# Reading a nanobody interface, one mutation at a time

The starting design is a nanobody that sits against a mostly helical patch of its target, a type II toxin-antitoxin system RelE/ParE family toxin from Haloarcula.

Target sequence: MADVLLAESATDELASFQPDIEQRIRDKLKQAGENPDHYLERLQGRETFKLKIGREYRAEIDWDKNEPVLRVLRIGHRDGFYDS

Starting nanobody: EVQVVESGGGLVQPGGSLRLSCAASGFTFSFSSADVGWYRQAPGNQHERVAIILPNGRTFYPDSVKGRFTISRDNAKNTGYLQMNSLKSEDTAVYYCATIYNRSGVTQDIYWGQGTQVTVSS

Predicted structure:
Amino acid sequence: MADVLLAESATDELASFQPDIEQRIRDKLKQAGENPDHYLERLQGRETFKLKIGREYRAEIDWDKNEPVLRVLRIGHRDGFYDS
Amino acid sequence: EVQVVESGGGLVQPGGSLRLSCAASGFTFSFSSADVGWYRQAPGNQHERVAIILPNGRTFYPDSVKGRFTISRDNAKNTGYLQMNSLKSEDTAVYYCATIYNRSGVTQDIYWGQGTQVTVSS
């Protein structure tokens, strides 16, 4: 089980969503903290992981398996998420 | 015990302005580390968040109020504000303040006020 910490940019992004979408994202992030190996997939060419949140949203997460912390770097809609 | 109290609502003509206040007290965490949000609900409509201000000072608004509403905070007074300009009949609602403490990044403690009525009528 890992704690979930939001980077400032991820906090900003989360606050920009409609409240029901924000709650779904928060719930999924909590779920990922409870079982990171199940939910997180390594991003090719990066040291970070992705989390799928429903069909439309993604989070990029910095997770060092030696540290019980998921650091959420950014959150966004799946379309164009990996272009930046 | 955390208390959140709104004030400043009332009756105003279209095109008018109101300033709402949100006084928070009784918390064990610093007010400056909480988000402050303003929400509204009209009878027969869904809830809508009309403004939020983060500890870092960043603000977010839906398109329905962007450019007309301004959220601010005075951390020394543990108070949030919503300046509402160019009011329209569609802005008529009960307005609620929330103070939001993010305890573990994704777990929130949310403290709501009782609401203050804003009526925009010609």

All structures and binding effects here are computed, not measured. Residues are numbered sequentially along each chain, without an antibody numbering scheme.

In the binder's CDR2 loop, Leu54, Asn56, Arg58 and Phe60 gather around target Asp12 and its helical neighbours. Framework Arg49 reaches target Glu22 and the backbone nearby. In CDR3, Gly105 and Gln108 meet target Arg26, while Val106 rests against target Val4, Leu29 and Lys30. Each step mutates the current lead, which at first is this design.

## Step 1: S104M

Does the S104M variant bind more tightly than the current lead? No, its predicted binding is weaker. Ser104 in CDR3 only grazes target Val4, and with methionine the binder has no reliable placement. The longer side chain may be hard to fit beside the target's strand.

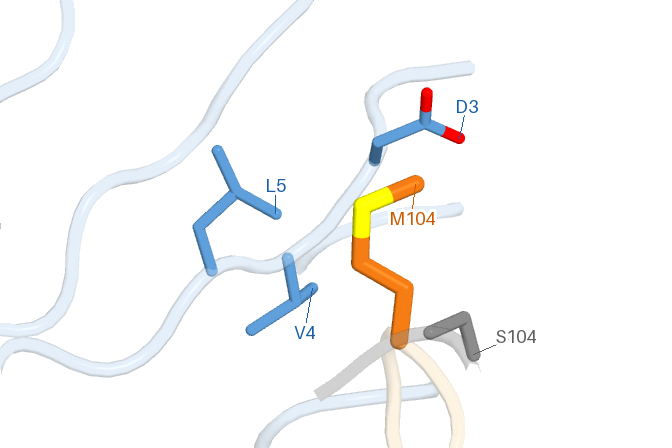
S104M laid onto the earlier pose, with the old side chain gray, the new one orange, and target Asp3, Val4 and Leu5 blue. Only one of the repeated predictions is pictured each time, with dashes for its possible hydrogen bonds; the discussion ignores those that don't recur across predictions.

## Step 2: I52Y

How does I52Y alter the interaction? The modelled interaction is diminished. Ile52 in CDR2 lightly touches target Ala15, whereas the tyrosine variant cannot be placed with confidence. Perhaps the ring needs more room than this spot offers.

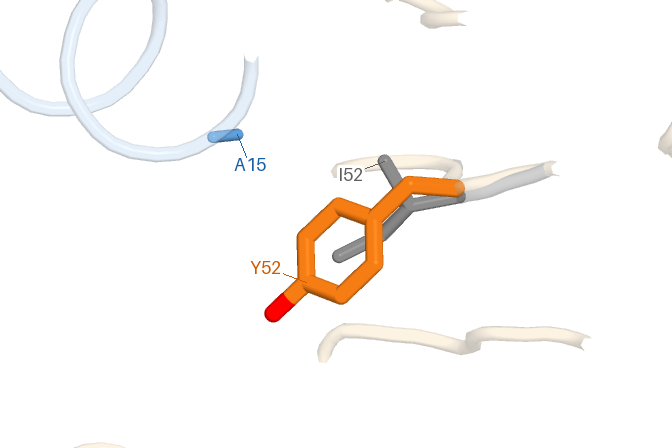
I52Y laid onto the earlier pose, beside target Ala15.

## Step 3: A34L

Does A34L damage binding? It doesn't; predicted binding improves, and this variant becomes the current lead. Neither alanine nor leucine at this CDR1 position keeps steady contact with the target. Elsewhere, binder Tyr39 now rests on target Pro19, and binder Arg49 gains a backbone hydrogen bond to target Gln18. Leucine may act indirectly, by adjusting the nanobody's own packing.

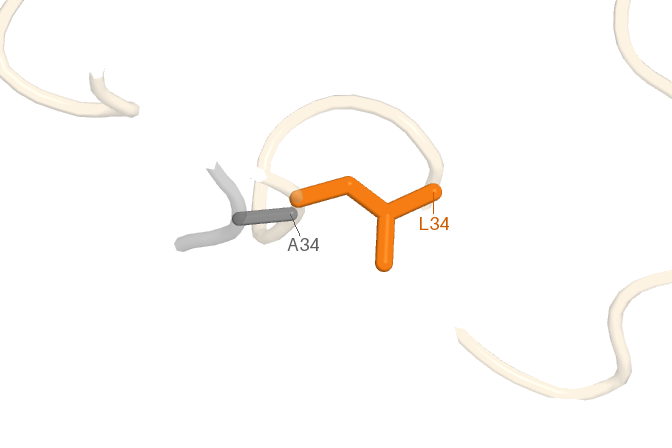
A34L, with no target residue close enough to be drawn.

## Step 4: R58Y

Is R58Y bad news for binding? Yes, the prediction is far worse. Arg58 in CDR2 forms a salt bridge with target Asp12, and no convincing pose emerges with tyrosine. Tyrosine can donate a hydrogen bond but carries no positive charge, so the missing charge pair is a likely cause.

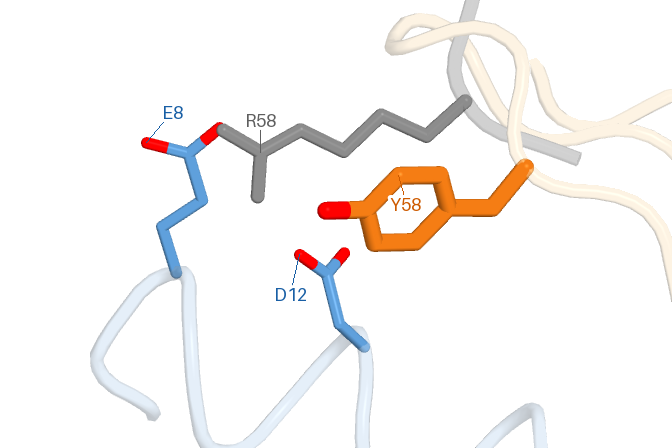
R58Y with target Glu8 and Asp12.

## Step 5: Q108D

Does Q108D improve binding? No, it makes computed binding much worse. Gln108 in CDR3 lies against target Arg26, while the aspartate variant has no dependable pose. An acid might seem a natural partner for arginine, but aspartate is shorter than glutamine, and nearby target Glu22 may repel it.

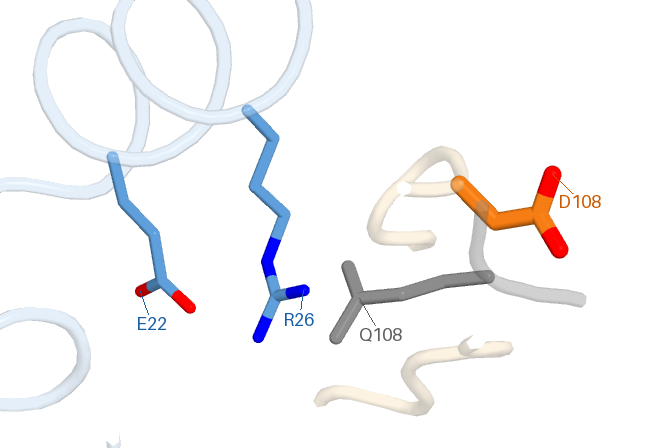
Q108D with target Glu22 and Arg26.

## Step 6: Q108Y

Does the Q108Y variant hold the target more tightly than the current lead? No, binding is predicted to be far weaker. Aromatic rings can stack on arginine, yet replacing the glutamine that touches target Arg26 leaves the binder's position uncertain. A broad, rigid ring may not fit where the flexible glutamine does.

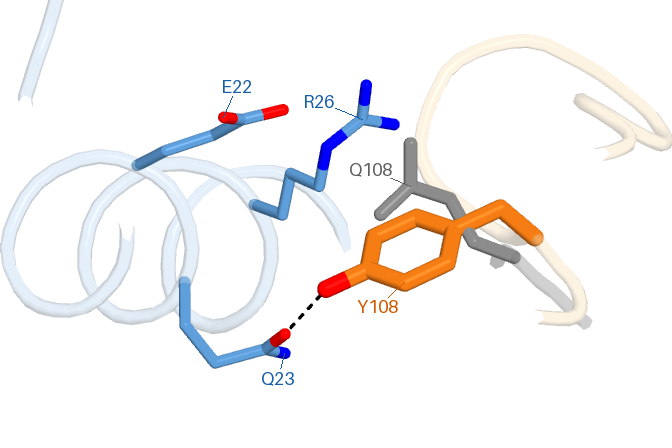
Q108Y with target Glu22, Gln23 and Arg26.

## Step 7: G105W

What does G105W do to the interaction? It greatly diminishes the predicted interaction. In the current lead, Gly105 of CDR3 just brushes target Val4, and with tryptophan no trustworthy pose is found. Going from no side chain to the largest one probably crowds the loop against the target.

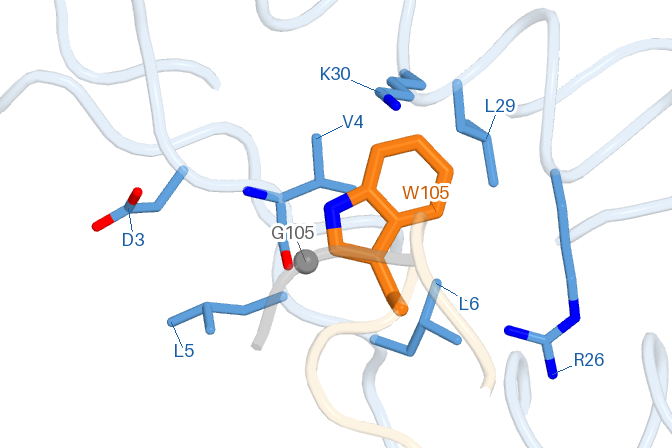
G105W laid onto the earlier pose, among target residues including Val4, Leu6, Arg26 and Leu29.

## Step 8: Q108S

Does Q108S harm binding? It does; modelled binding suffers badly. The binder's Gln108 leans on target Arg26, and the serine variant cannot be positioned reliably. Serine is still neutral and polar, but it may be too short to supply the same contact.

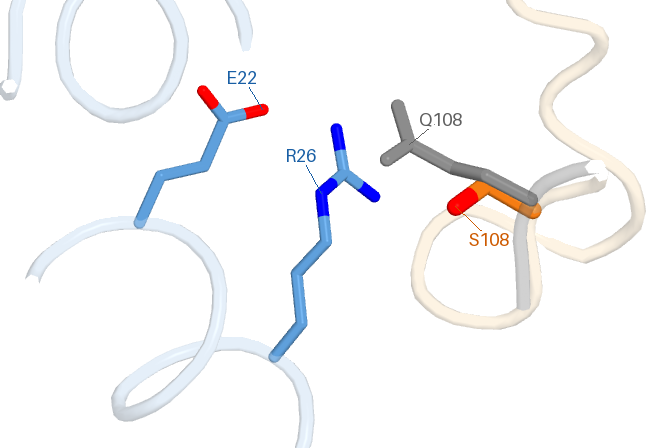
Q108S with target Glu22 and Arg26.

## Step 9: Q108N

Is Q108N bad news for the binder? Yes, predicted binding falls. Asparagine keeps glutamine's amide on a chain one carbon shorter, yet the pose with residue 108 against target Arg26 gives way to an uncertain one. The loss is milder than with aspartate, tyrosine or serine, suggesting that the amide has some value but reach matters too.

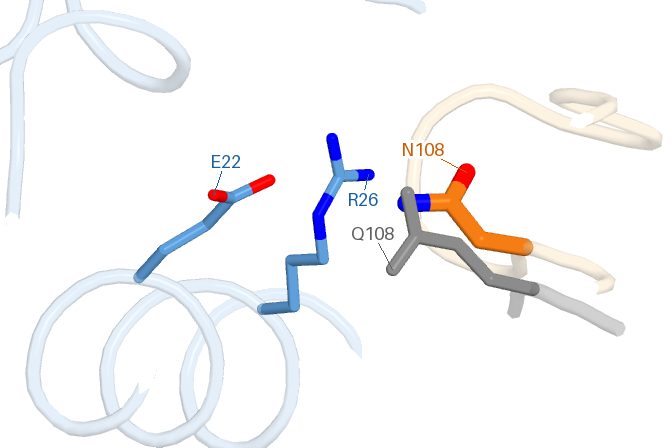
Q108N with target Glu22 and Arg26.

## Step 10: I110D

Does I110D strengthen binding? No, the computed binding is worse. Ile110 in CDR3 has no lasting contact with the target, and the aspartate variant lacks a clear pose. The contacts do not explain this result.

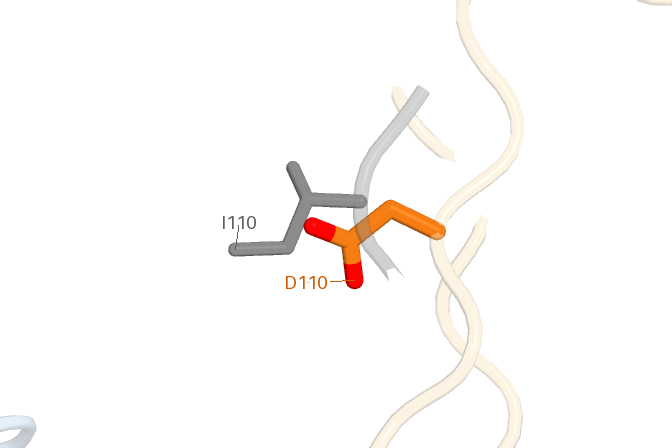
I110D, with no target residue near enough to be drawn.

## Step 11: G105A

Does the G105A variant bind more tightly than the current lead? Yes, it is predicted to, and the lead becomes A34L+G105A. Where glycine only skimmed target Val4, Ala105 nestles against target Val4 and Leu6, and its backbone hydrogen-bonds to target Arg26. Binder Gln108 also gains a hydrogen bond to that arginine. A methyl group seems to fill a small hydrophobic space beside the target's strand, one that tryptophan would overfill.

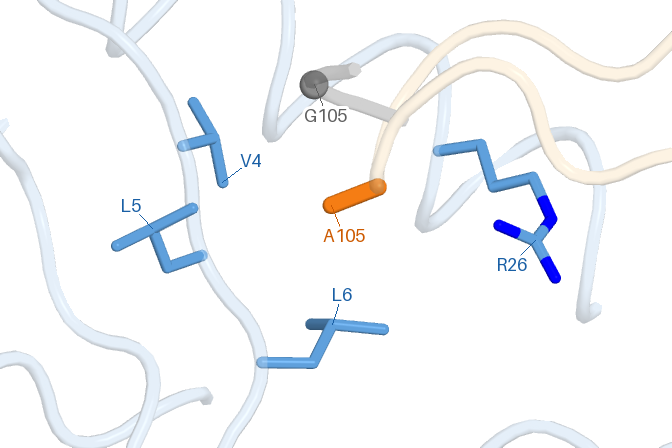
G105A with target Val4, Leu5, Leu6 and Arg26.

## Step 12: F60R

How does F60R change the interaction? The computed interaction is weakened. Phe60 in CDR2 covers target Asp12, Ala15 and Ser16, and arginine touches the same residues without forming a salt bridge to the aspartate. The contacts alone do not account for the drop, though a flat, nonpolar ring may suit this helix surface better than a flexible, charged chain.

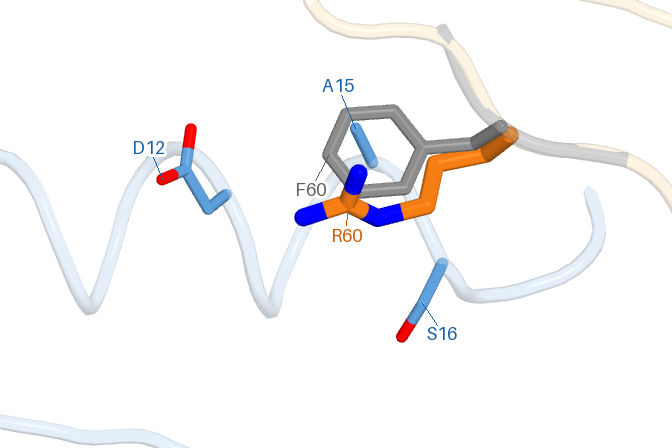
F60R with target Asp12, Ala15 and Ser16.

## Step 13: N56S

Does N56S hurt binding? It doesn't; predicted binding improves, and N56S joins A34L+G105A in the current lead. Asn56 in CDR2 hydrogen-bonds to target Glu8 and Asp12 in the starting design, but by this step it only grazes Glu8. Serine makes no steady target contact. There seems to be little to lose here, although the contacts leave the gain unexplained.

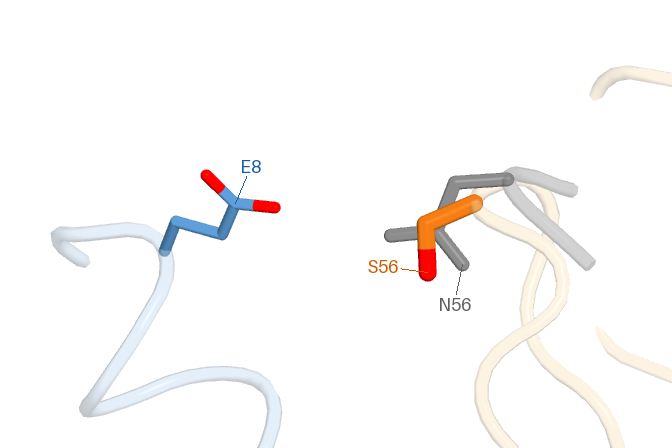
N56S with target Glu8.

## Step 14: Q108P

Does Q108P spell trouble for binding? Yes, binding is expected to weaken. Proline lies against target Arg26 as glutamine does, but other contacts shift. Binder Arg49 gains a hydrogen bond to the backbone of target Leu14, and the backbones of binder Ser104 and Val106 bond to target Leu6 and Arg26, respectively. Meanwhile, binder Ala105 loses its packing against target Val4 and Leu6. Proline's rigid ring may reshape CDR3 at a cost the new bonds do not repay.

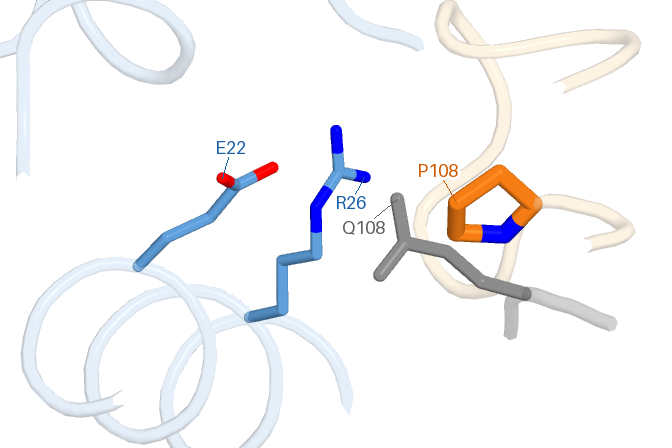
Q108P with target Glu22 and Arg26.

## Step 15: Q108E

Does Q108E improve binding? No, it makes predicted binding far worse. Glutamate has nearly the same shape as the glutamine resting on target Arg26, yet the variant has no reliable pose. With length preserved, charge is the likely problem, perhaps because target Glu22 is close by.

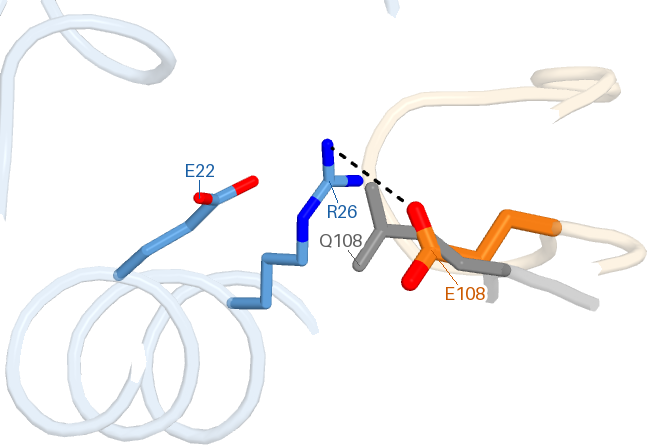
Q108E with target Glu22 and Arg26.

## Step 16: A105Y

Is the A105Y variant a tighter binder than the current lead? No, its modelled binding is much weaker. Binder Ala105 fits against target Val4 and Leu6 with its backbone bonded to target Arg26, while the tyrosine variant cannot be confidently placed. As with tryptophan, the space appears too small for an aromatic ring.

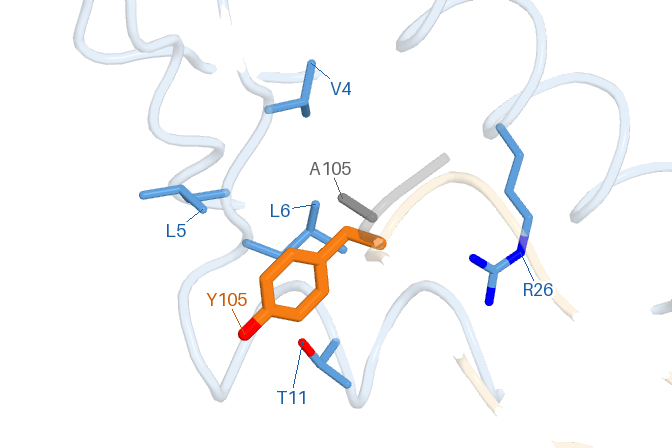
A105Y with target Val4, Leu5, Leu6, Thr11 and Arg26.

## Step 17: S104Q

How does S104Q affect the interaction? The predicted interaction is sharply diminished. Ser104 in the current lead makes only glancing contact with target Arg26, whereas Gln104 forms a backbone-to-backbone hydrogen bond with target Leu6. Target Asp12 gains packing from binder Leu54 and a salt bridge from binder Arg103, and the backbone of binder Val106 bonds to target Arg26.

In exchange, binder Tyr39 leaves target Pro19, binder Arg49 loses its bond to target Gln18, and binder Phe60 comes off target Asp12. The nanobody seems to shift into a less favorable position despite its new contacts.

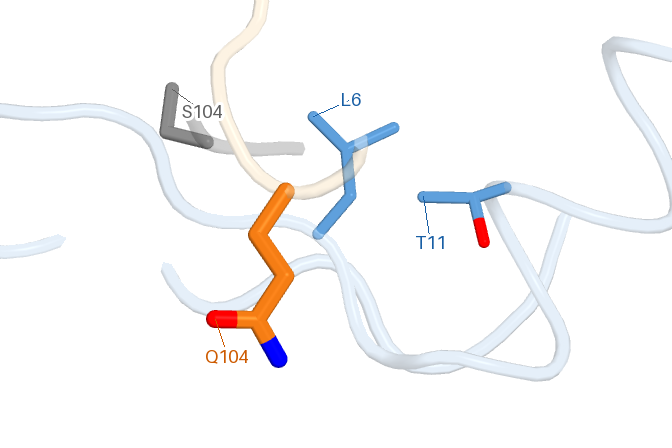
S104Q with the old binder laid onto the new pose, beside target Leu6 and Thr11.

## Step 18: Q108D

Does Q108D damage binding now that the lead also carries N56S+G105A? It does; computed binding again suffers heavily. Glutamine still rests on target Arg26 in the lead, and aspartate again leaves the pose unresolved. The intervening mutations apparently do nothing to accommodate a short, acidic side chain here.

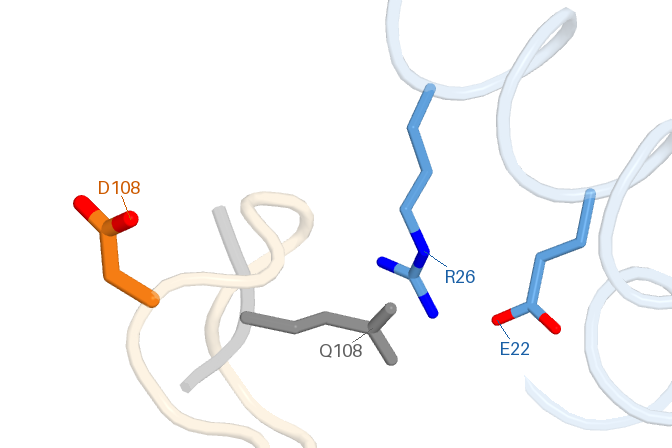
Q108D laid onto the earlier pose, with target Glu22 and Arg26.

## Step 19: R58L

Is R58L bad news for binding? Yes, the predicted loss is large. Binder Arg58 both presses against target Asp12 and forms a salt bridge with it, and the leucine variant finds no convincing placement. Leucine, like tyrosine, is uncharged, which supports the inference that this position needs its positive charge.

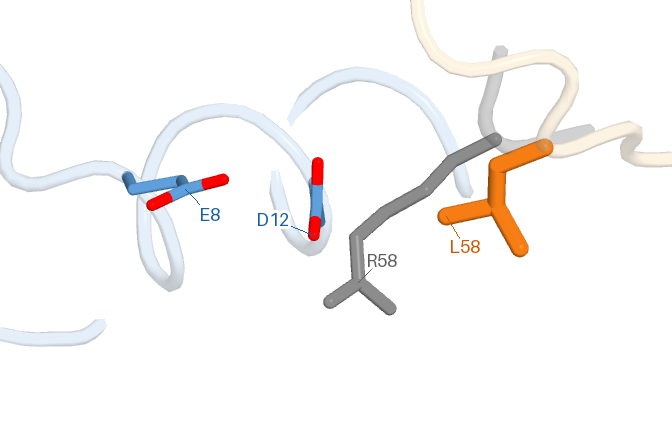
R58L with target Glu8 and Asp12.

## What this target wants from a binder

The best design in the series is A34L+N56S+G105A. It ranks far above the start in predicted binding, and its interface is modelled with moderate confidence.

Final nanobody: EVQVVESGGGLVQPGGSLRLSCAASGFTFSFSSLDVGWYRQAPGNQHERVAIILPSGRTFYPDSVKGRFTISRDNAKNTGYLQMNSLKSEDTAVYYCATIYNRSAVTQDIYWGQGTQVTVSS

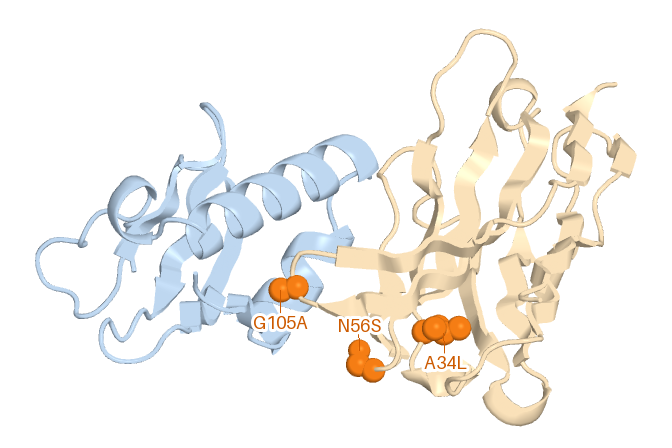
The whole final complex, with the target pale blue, the binder pale orange, and side chains that differ from the start as orange spheres.

Around target Asp12, the predictions favor a positive charge flanked by nonpolar packing. Binder Arg58 supplies the salt bridge, Phe60 lays its ring on the helix, and Leu54 touches target Ala15. Further along, framework Tyr39 and Arg49 meet target Pro19, with Arg49 also bonding to the target's backbone and pairing with target Glu22. Binder positions 39, 49 and 54 are never varied, so their roles rest on the modelled contacts alone.

In CDR3, the predictions favor a close fit. Alanine at binder position 105 suits target Val4 and Leu6, next to the unvaried Val106, which contacts target Val4, Leu29 and Lys30. Against target Arg26, the long, neutral glutamine at binder position 108 outranks every replacement tried. Among binder positions with little or no target contact, the preferred residues are leucine at 34, serine at 56 and 104, and isoleucine at 52 and 110.

The changes to avoid in the binder, by these predictions, are aromatic bulk at 52 or 105, longer side chains at 104, acids at 108 or 110, arginine in place of the ring at 60, and loss of the charge at 58.